Side-chain swaps in a minibinder for a Knr4/Smi1-like protein

The target is a Knr4/Smi1-like domain-containing protein from Betaproteobacteria.

Target sequence: MNELLGRFQTCIESHFPGMAASLNPGASDADMDAFERAIGASLPSSVRALYRWHNGQAGDTGYYVIGLFFGLPFLPLDDSLRHWKDGTDFLNDMTAVERTAASSQYCCLPRGTVRQCAASKAWIPLADDAGGAYLGIDLDPDAAGSMGQVISFGAREFTRVQAGASLEQFLERLLGLYENGEYALVEQDDDEFSLSTVEPGTDHFLDYLRLKAEAQYPGK

Starting binder sequence: LEITVSVSDDGVRIRIKRRRDDPDAKRLYYHSVEFRIGGTRIVKTQIKTPNRTIRIIVIGNDIFIEE

Predicted structure:
Amino acid sequence: MNELLGRFQTCIESHFPGMAASLNPGASDADMDAFERAIGASLPSSVRALYRWHNGQAGDTGYYVIGLFFGLPFLPLDDSLRHWKDGTDFLNDMTAVERTAASSQYCCLPRGTVRQCAASKAWIPLADDAGGAYLGIDLDPDAAGSMGQVISFGAREFTRVQAGASLEQFLERLLGLYENGEYALVEQDDDEFSLSTVEPGTDHFLDYLRLKAEAQYPGK
Amino acid sequence: LEITVSVSDDGVRIRIKRRRDDPDAKRLYYHSVEFRIGGTRIVKTQIKTPNRTIRIIVIGNDIFIEE
């Protein structure tokens, strides 16, 4: 994990100096212990290593700063917790009938990796798109999934994607996209840039993940 | 912060436009759920910012917004 994060740091400093500059100092073990108490669950050691490396990206650098997760901002612990609390409260305000009806609309790729539910308190936000879509850590995978797997979720993410069987696997995948130049920089106003994926080209990393999963698992 | 709600046969879309200079738009906490009961589509959405809570409920083609 630490060696992988060292490679990641070198890569983003070379390719995306604005992104690198936006990374907060690492979180303390006390901060992470408090987060675990608040969510009522232990974080995987890889997730703790990630937050020890950096506590998300600074939110006050403007929304034109490129998010660490291929354009999706890396949430600090306090922001992740706020998303988690608000989402958990929102879920708890639903009736069992409403939750069942909502949950029936979802599927996942690979099959059997993510539980078929509209939301779960076991899904820990890592990144968001400011529109109800998330990348996060799954602490309650389905039978074919893995504890601590990286998933997409949110109300309009009807196909949940296992983006990595572990945080390490996901970060190796993401690092590969950056190191191989598998992105396009799109100039915004004021010399700011955003990222687009390539093959397929999308403006949203979760759409890229879904399209790739659909191509890899095209049927049954 | 500008919110557009569109209802069609294909579904409900809630789009949020943020201005660069809007301090209330720097942090958005968006949660939504969509389901059907008795064939009627229901979409419940909550959008929180530091200074606002906006609740949007769509029942069939009817849109209800509360701040």
């Amino acid at each position: 994990m630490n060696e992988l994060l060292g490679r990641f740091q070198t890569c983003i400093e070379s390719h995306f100096p604005g992104m690198a500059a936006s990374l907060n100092p690492g979180a303390s073990d006390a901060d992470m212990d408090a987060f675990e108490r608040a969510i009522g669950a232990s974080l995987p050691s890889s997730v703790r290593a990630l937050y020890r490396w950096h506590n998300g990206q600074a939110g006050d650098t403007g929304y034109y700063v490129i998010g660490l997760f291929f354009g999706l901002p890396f949430l600090p612990l306090d922001d992740s917790l706020r998303h988690w609390k608000d989402g958990t409260d929102f879920l708890n305000d639903m009736t069992a009938v409403e939750r069942t009806a909502a949950s029936s609309q979802y599927c996942c790729l690979p099959r059997g990796t993510v539980r078929q539910c509209a939301a779960s308190k076991a899904w820990i936000p890592l990144a968001d798109d400011a529109g109800g879509a998330y990348l996060g850590i799954d602490l309650d995978p389905d039978a074919a999934g893995s504890m601590g797997q990286v998933i997409s979720f949110g109300a309009r993410e009807f196909t949940r994607v296992q983006a990595g069987a572990s945080l390490e696997q996901f970060l190796e995948r993401l690092l590969g996209l950056y190191e191989n130049g598998e992105y396009a920089l799109v100039e915004q106003d004021d010399d700011e840039f955003s990222l687009s994926t390539v093959e397929p080209g999308t403006d949203h990393f979760l759409d890229y993940l879904r399209l790739k999963a659909e191509a890899q698992y095209p049927g049954k | 912060l500008e919110i557009t709600v569109s209802v069609s046969d294909d579904g409900v879309r809630i789009r949020i436009k943020r201005r660069r200079d809007d301090p209330d738009a720097k942090r958005l906490y968006y949660h939504s759920v969509e389901f059907r009961i008795g064939g009627t589509r229901i979409v419940k959405t909550q959008i929180k910012t530091p200074n606002r809570t906006i609740r949007i409920i769509v029942i069939g083609n009817d849109i209800f917004i509360e701040e």

Every structure and binding outcome here comes from computation, and none is a laboratory measurement.

1. Is binding gained or reduced with P50K, relative to the starting design? Prediction: Gained. Neither proline nor lysine at this binder loop position keeps a steady contact with the target. The swap adds flexibility and a positive charge, but the contacts do not explain the gain. This candidate becomes the current lead.

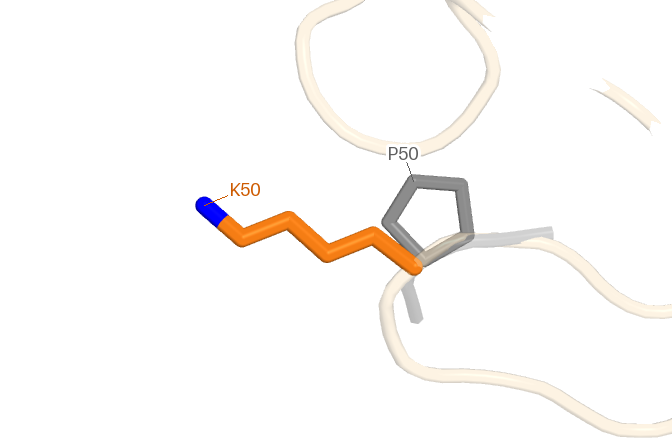
P50K, with the old side chain in gray and the new in orange; target residues are blue in these close-ups, though none is near enough to appear here. These views use one predicted model apiece and draw its polar contacts as dashes; a bond that most other predictions lack is treated as absent in the text.

2. Does K44L bring about stronger binding than that of the current lead? Prediction: No, binding weakens sharply. Lys44, on the binder's fourth strand, forms a salt bridge with Glu98 on a target helix. Leucine cannot pair with that charge, which probably matters, although this candidate yields no reliable bound structure to inspect. Lys44 stays.

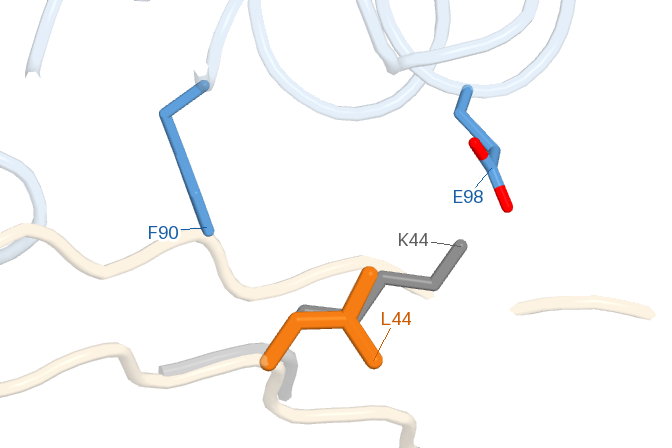
K44L, shown with the target's Phe90 and Glu98.

3. Does V33A raise, lower or preserve binding? Prediction: It raises it. On the binder's third strand, alanine rests against the target's Phe90 and Met94 just as valine does, and the binder's Phe35 now reaches Met94 too. The smaller side chain may let the strand settle more snugly on this hydrophobic patch. The current lead is now P50K/V33A.

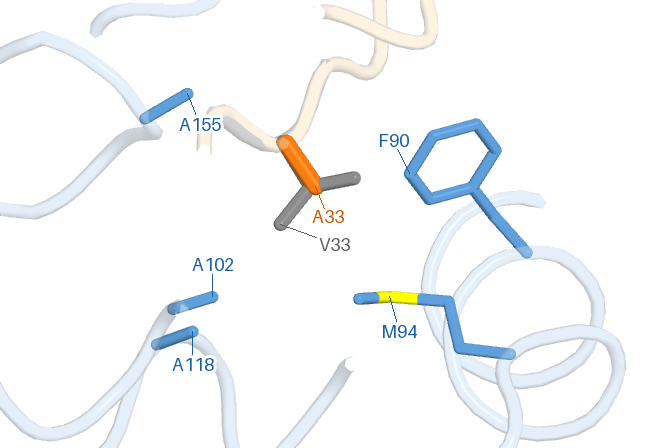
V33A, with target residues including Phe90, Met94 and Ala102.

4. Is binding gained or reduced with E34T? Prediction: Greatly reduced. Glu34, also on the third strand, makes a backbone hydrogen bond to the target's Gln105 and a salt bridge with its Arg156. Short, neutral threonine keeps only the backbone bond. A new hydrogen bond from the binder's Arg27 to the backbone of target Gln57 apparently cannot make up for the missing charge pair. Glu34 stays.

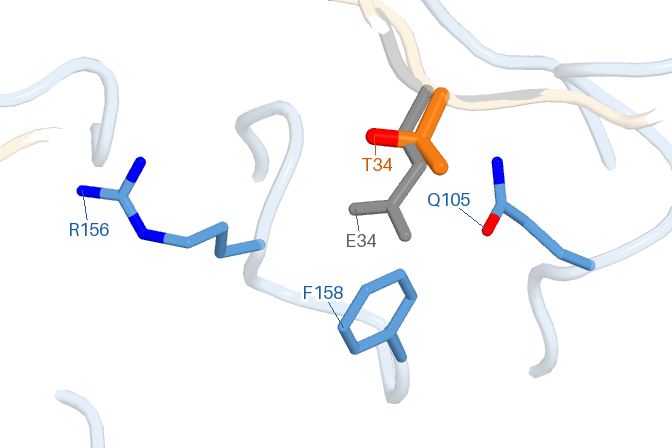
E34T beside the target's Gln105, Arg156 and Phe158.

5. Does R27N give stronger binding than the current lead? Prediction: No, it gives far weaker binding. Arg27, in a binder loop, lies against the target's Asp79 and forms a salt bridge with it. Asparagine, shorter and uncharged, only grazes Asp79. The binder's Lys44 gains contact with target Phe90, but its Leu28, Tyr30 and His31 each lose a contact, suggesting that Arg27 steadies the whole stretch. The swap is dropped.

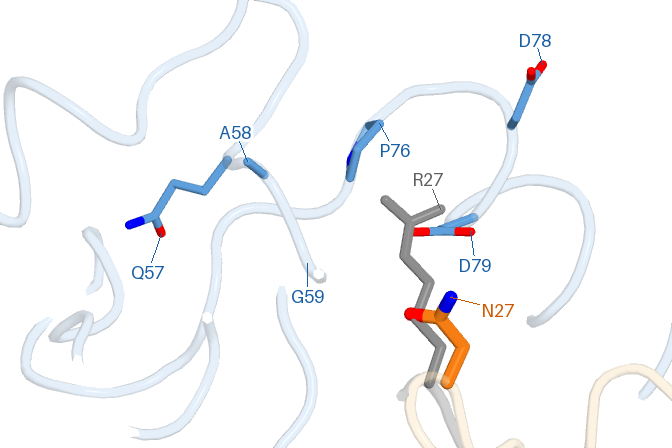
R27N, with target residues including Gln57, Pro76 and Asp79.

6. Indicate whether Y30S raises, lowers or preserves binding. Prediction: Lowers it considerably. Tyr30, on the third strand, covers the target's Gly131 and Gly132 while its backbone hydrogen-bonds to target Tyr134. Serine hardly reaches any of them, and binder Leu28 leaves target Ala130, though Lys44 again meets Phe90. Glycines leave a flat surface that suits an aromatic ring, and that fit probably holds the backbone bond in place. Tyr30 stays.

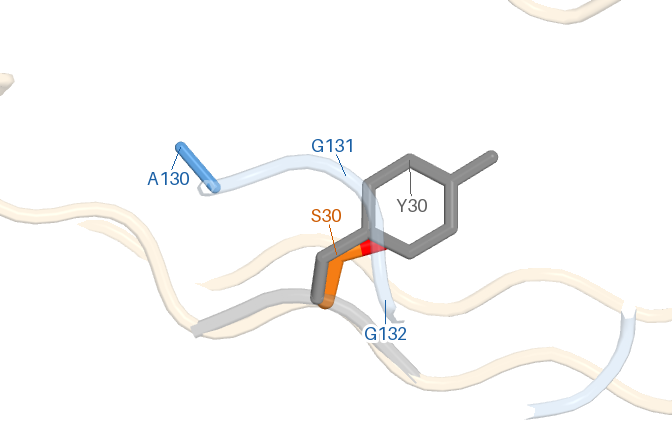
Y30S next to the target's Ala130, Gly131 and Gly132.

7. Is binding gained or reduced with R18Y? Prediction: Reduced, by a wide margin. Arg18, in a binder loop, leans on the target's Tyr63 and makes a backbone hydrogen bond to it. With tyrosine there is no trustworthy bound arrangement, so the cause is uncertain; a rigid, bulky ring may fit poorly here. The current lead is unchanged.

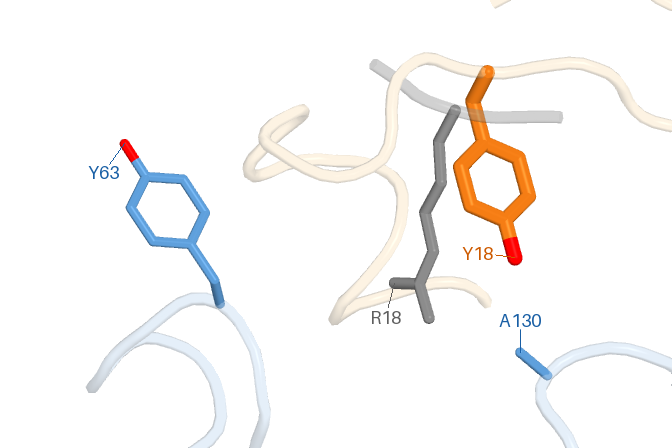
R18Y, shown with the target's Tyr63 and Ala130.

8. Does R27K bind more strongly than the current lead? Prediction: No, the two are about level. Lysine keeps both the packing and the salt bridge with target Asp79, although binder Leu28 loses its contact with target Ala130. Set beside asparagine, this suggests that a long, positive side chain is what counts. With no clear gain, Arg27 stays.

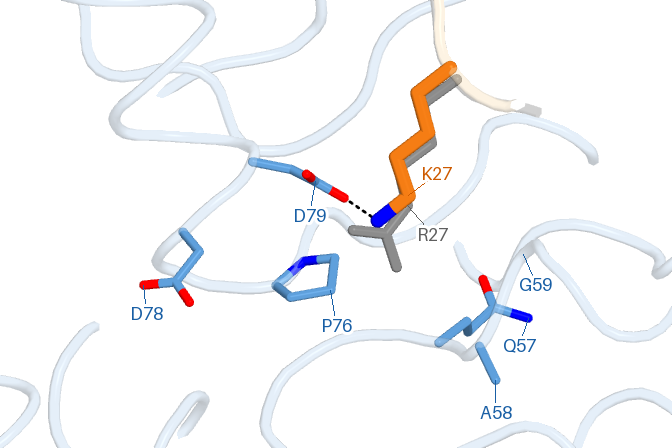
R27K amid target residues including Pro76, Asp78 and Asp79.

9. Does R27H raise, lower or preserve binding? Prediction: It lowers it steeply. Histidine, shorter than arginine and mostly neutral, loses the salt bridge and just brushes target Asp79. Binder His31 trades its hydrogen bond to target Tyr134 for simple packing, and Leu28 again slips off Ala130. Histidine seems to lack the necessary reach and charge, and it is not kept.

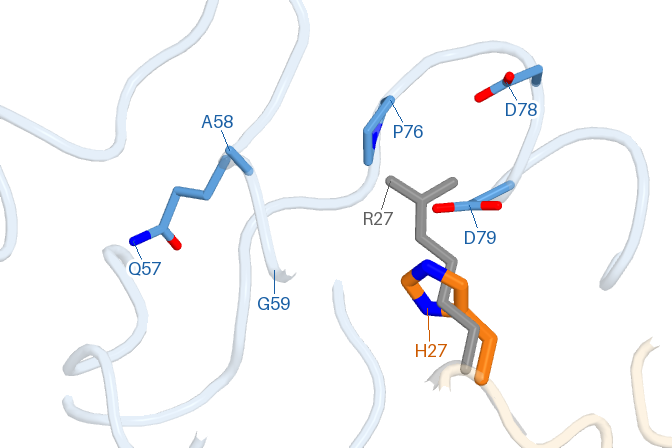
R27H, with target residues including Gly59, Pro76 and Asp79.

10. Is binding gained or reduced with Y29Q? Prediction: Much reduced. Tyr29, on the third strand, hydrogen-bonds to Asp79 and lies across Arg82 and His83 on a target helix. Glutamine gives up Asp79, but hydrogen-bonds to Arg82, Asp86 and the His83 backbone and packs against all three. Meanwhile, binder Tyr30 and His31 each lose a hydrogen bond, and binder Arg20 leaves target Tyr64. The new local bonds seem to come at the expense of the wider fit, so Tyr29 stays.

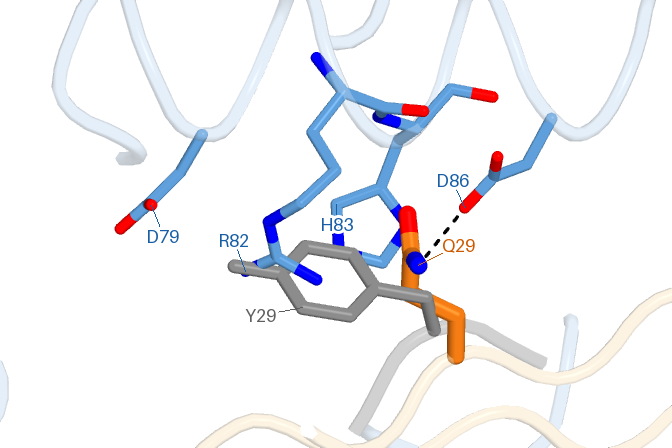
Y29Q beside the target's Asp79, Arg82, His83 and Asp86.

11. Does I16P bring about stronger binding than that of the current lead? Prediction: Yes, stronger binding results. On the binder's second strand, isoleucine and proline alike only skim the target's Ala130, so the contacts offer no explanation. Proline often disrupts strands, but its restricted backbone might favor a useful local shape here. The current lead becomes P50K/V33A/I16P.

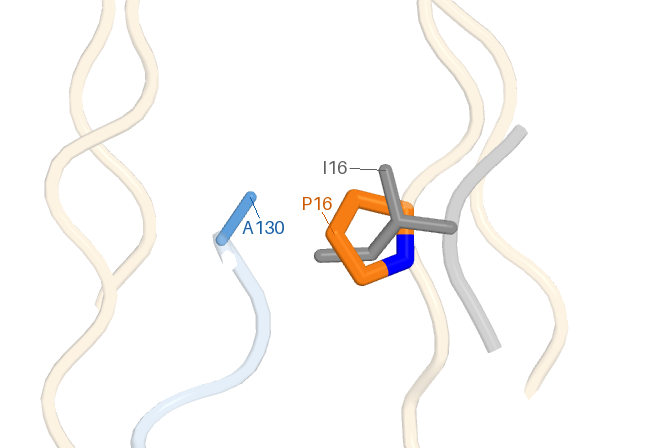
I16P near the target's Ala130.

12. Indicate whether Q46R raises, lowers or preserves binding. Prediction: Lowers it markedly. Gln46, on the fourth strand, sits against the target's Phe90. Arginine keeps that contact and adds a salt bridge with target Asp93 and a hydrogen bond to the Asp86 backbone. Binder Val12 also gains a backbone hydrogen bond to target Arg156. These additions do not account for the decline; perhaps a large, charged group is costly to accommodate beside Phe90. Gln46 stays.

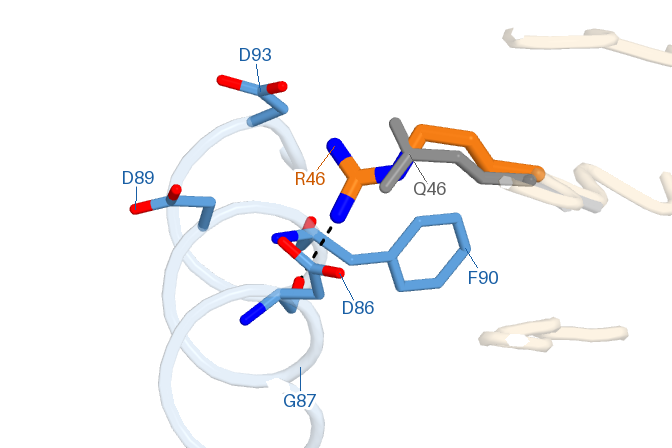
Q46R, with target residues including Asp86, Phe90 and Asp93.

13. Is binding gained or reduced with R27E? Prediction: Heavily reduced. Glutamate puts a negative charge beside the target's Asp79, replacing attraction with likely repulsion. It finds a salt bridge with target Arg82, and Val12 again bonds to Arg156. However, binder Tyr29 loses its hydrogen bond to Asp79, and binder His31 loses contacts with target His83 and Tyr134. Arg82 appears to be a poor substitute partner, and Arg27 stays.

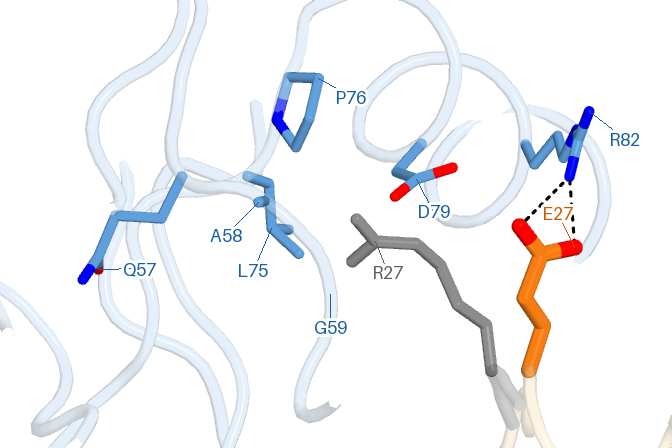
R27E, with target residues including Pro76, Asp79 and Arg82.

14. Does R19F give stronger binding than the current lead? Prediction: No, binding is much the same. Arg19, in a binder loop, has no lasting contact with the target, and phenylalanine only brushes target Tyr63. The ring presumably buries too little surface to help. The swap is not carried forward.

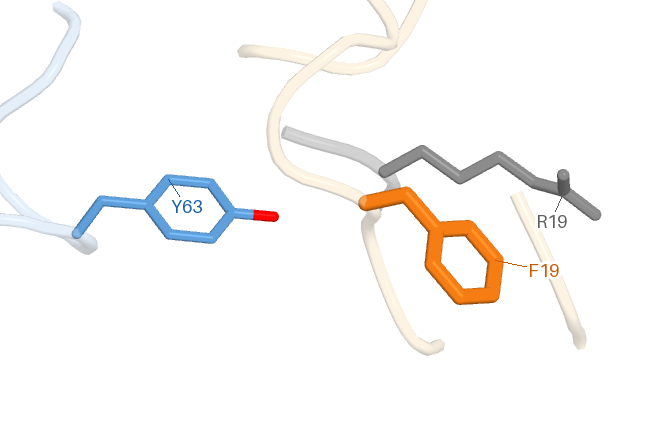
R19F near the target's Tyr63.

15. Does R18A raise, lower or preserve binding? Prediction: It roughly preserves it. In the current lead, Arg18 only grazes the target's Ala130. Alanine makes no steady contact, while binder Val12 gains its backbone hydrogen bond to target Arg156. Arginine thus looks dispensable, and the earlier tyrosine result may reflect ring bulk more than lost charge, though that swap was made before I16P. Arg18 stays.

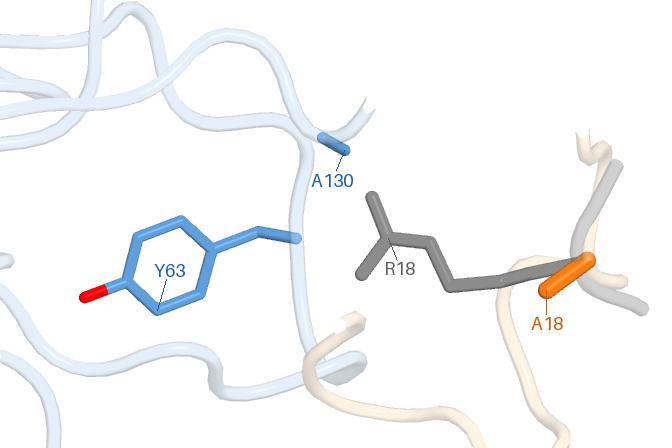
R18A, shown with the target's Tyr63 and Ala130.

16. Is binding gained or reduced with L28V? Prediction: Neither; it is essentially unchanged. In this binder loop of the current lead, leucine only lightly touches the target's His83, Asp128 and Ala130, and valine does the same. Such glancing contact probably leaves little to choose between two hydrophobic side chains. Leu28 stays.

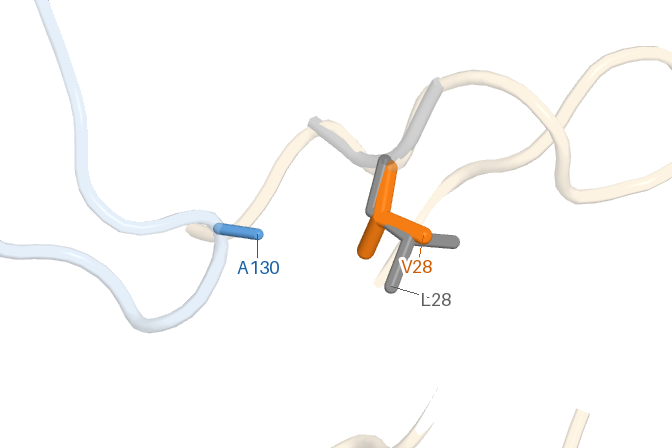
L28V near the target's Ala130.

The best design overall carries P50K/V33A/I16P and is predicted to bind far better than the starting design, with a confidently modelled interface.

Final binder sequence: LEITVSVSDDGVRIRPKRRRDDPDAKRLYYHSAEFRIGGTRIVKTQIKTKNRTIRIIVIGNDIFIEE

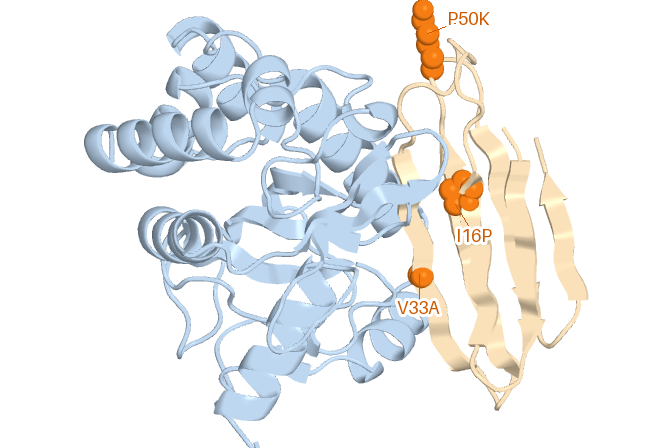
The whole final complex, with the target in pale blue, the binder in pale orange and the side chains that differ from the start as orange spheres.

Against this target, the predictions favor a binder whose third strand and flanking residues combine matched charges with close packing. Binder position 27 needs a long, positive side chain, arginine or lysine, for target Asp79. Position 44 favors a positive charge for target Glu98, and position 34 a negative one for target Arg156. Tyrosine suits position 29, against the target's Asp79, Arg82 and His83, and position 30, over its Gly131 and Gly132. Small alanine is preferred to valine at position 33, facing target Phe90 and Met94, and neutral glutamine to arginine at position 46.

The final model also sets binder His31 against target His83 through Phe90, and Phe35 against target Met94 through Ala102. Binder Lys48 pairs with target Asp86, and Arg20 with target Asp190 and Glu192, though none of these binder positions is tested by a swap. Pro16 and Lys50 are favored for reasons the contacts do not reveal, while the modest changes tried at positions 19 and 28 make little difference.

The predictions argue against removing the charge pairs at positions 27, 34 and 44, putting an acid beside target Asp79, replacing either tyrosine with a smaller polar residue, or placing tyrosine at position 18. They also warn against judging a swap by its new bonds alone, since Y29Q, Q46R and R27E all form new ones yet are predicted to bind far more weakly.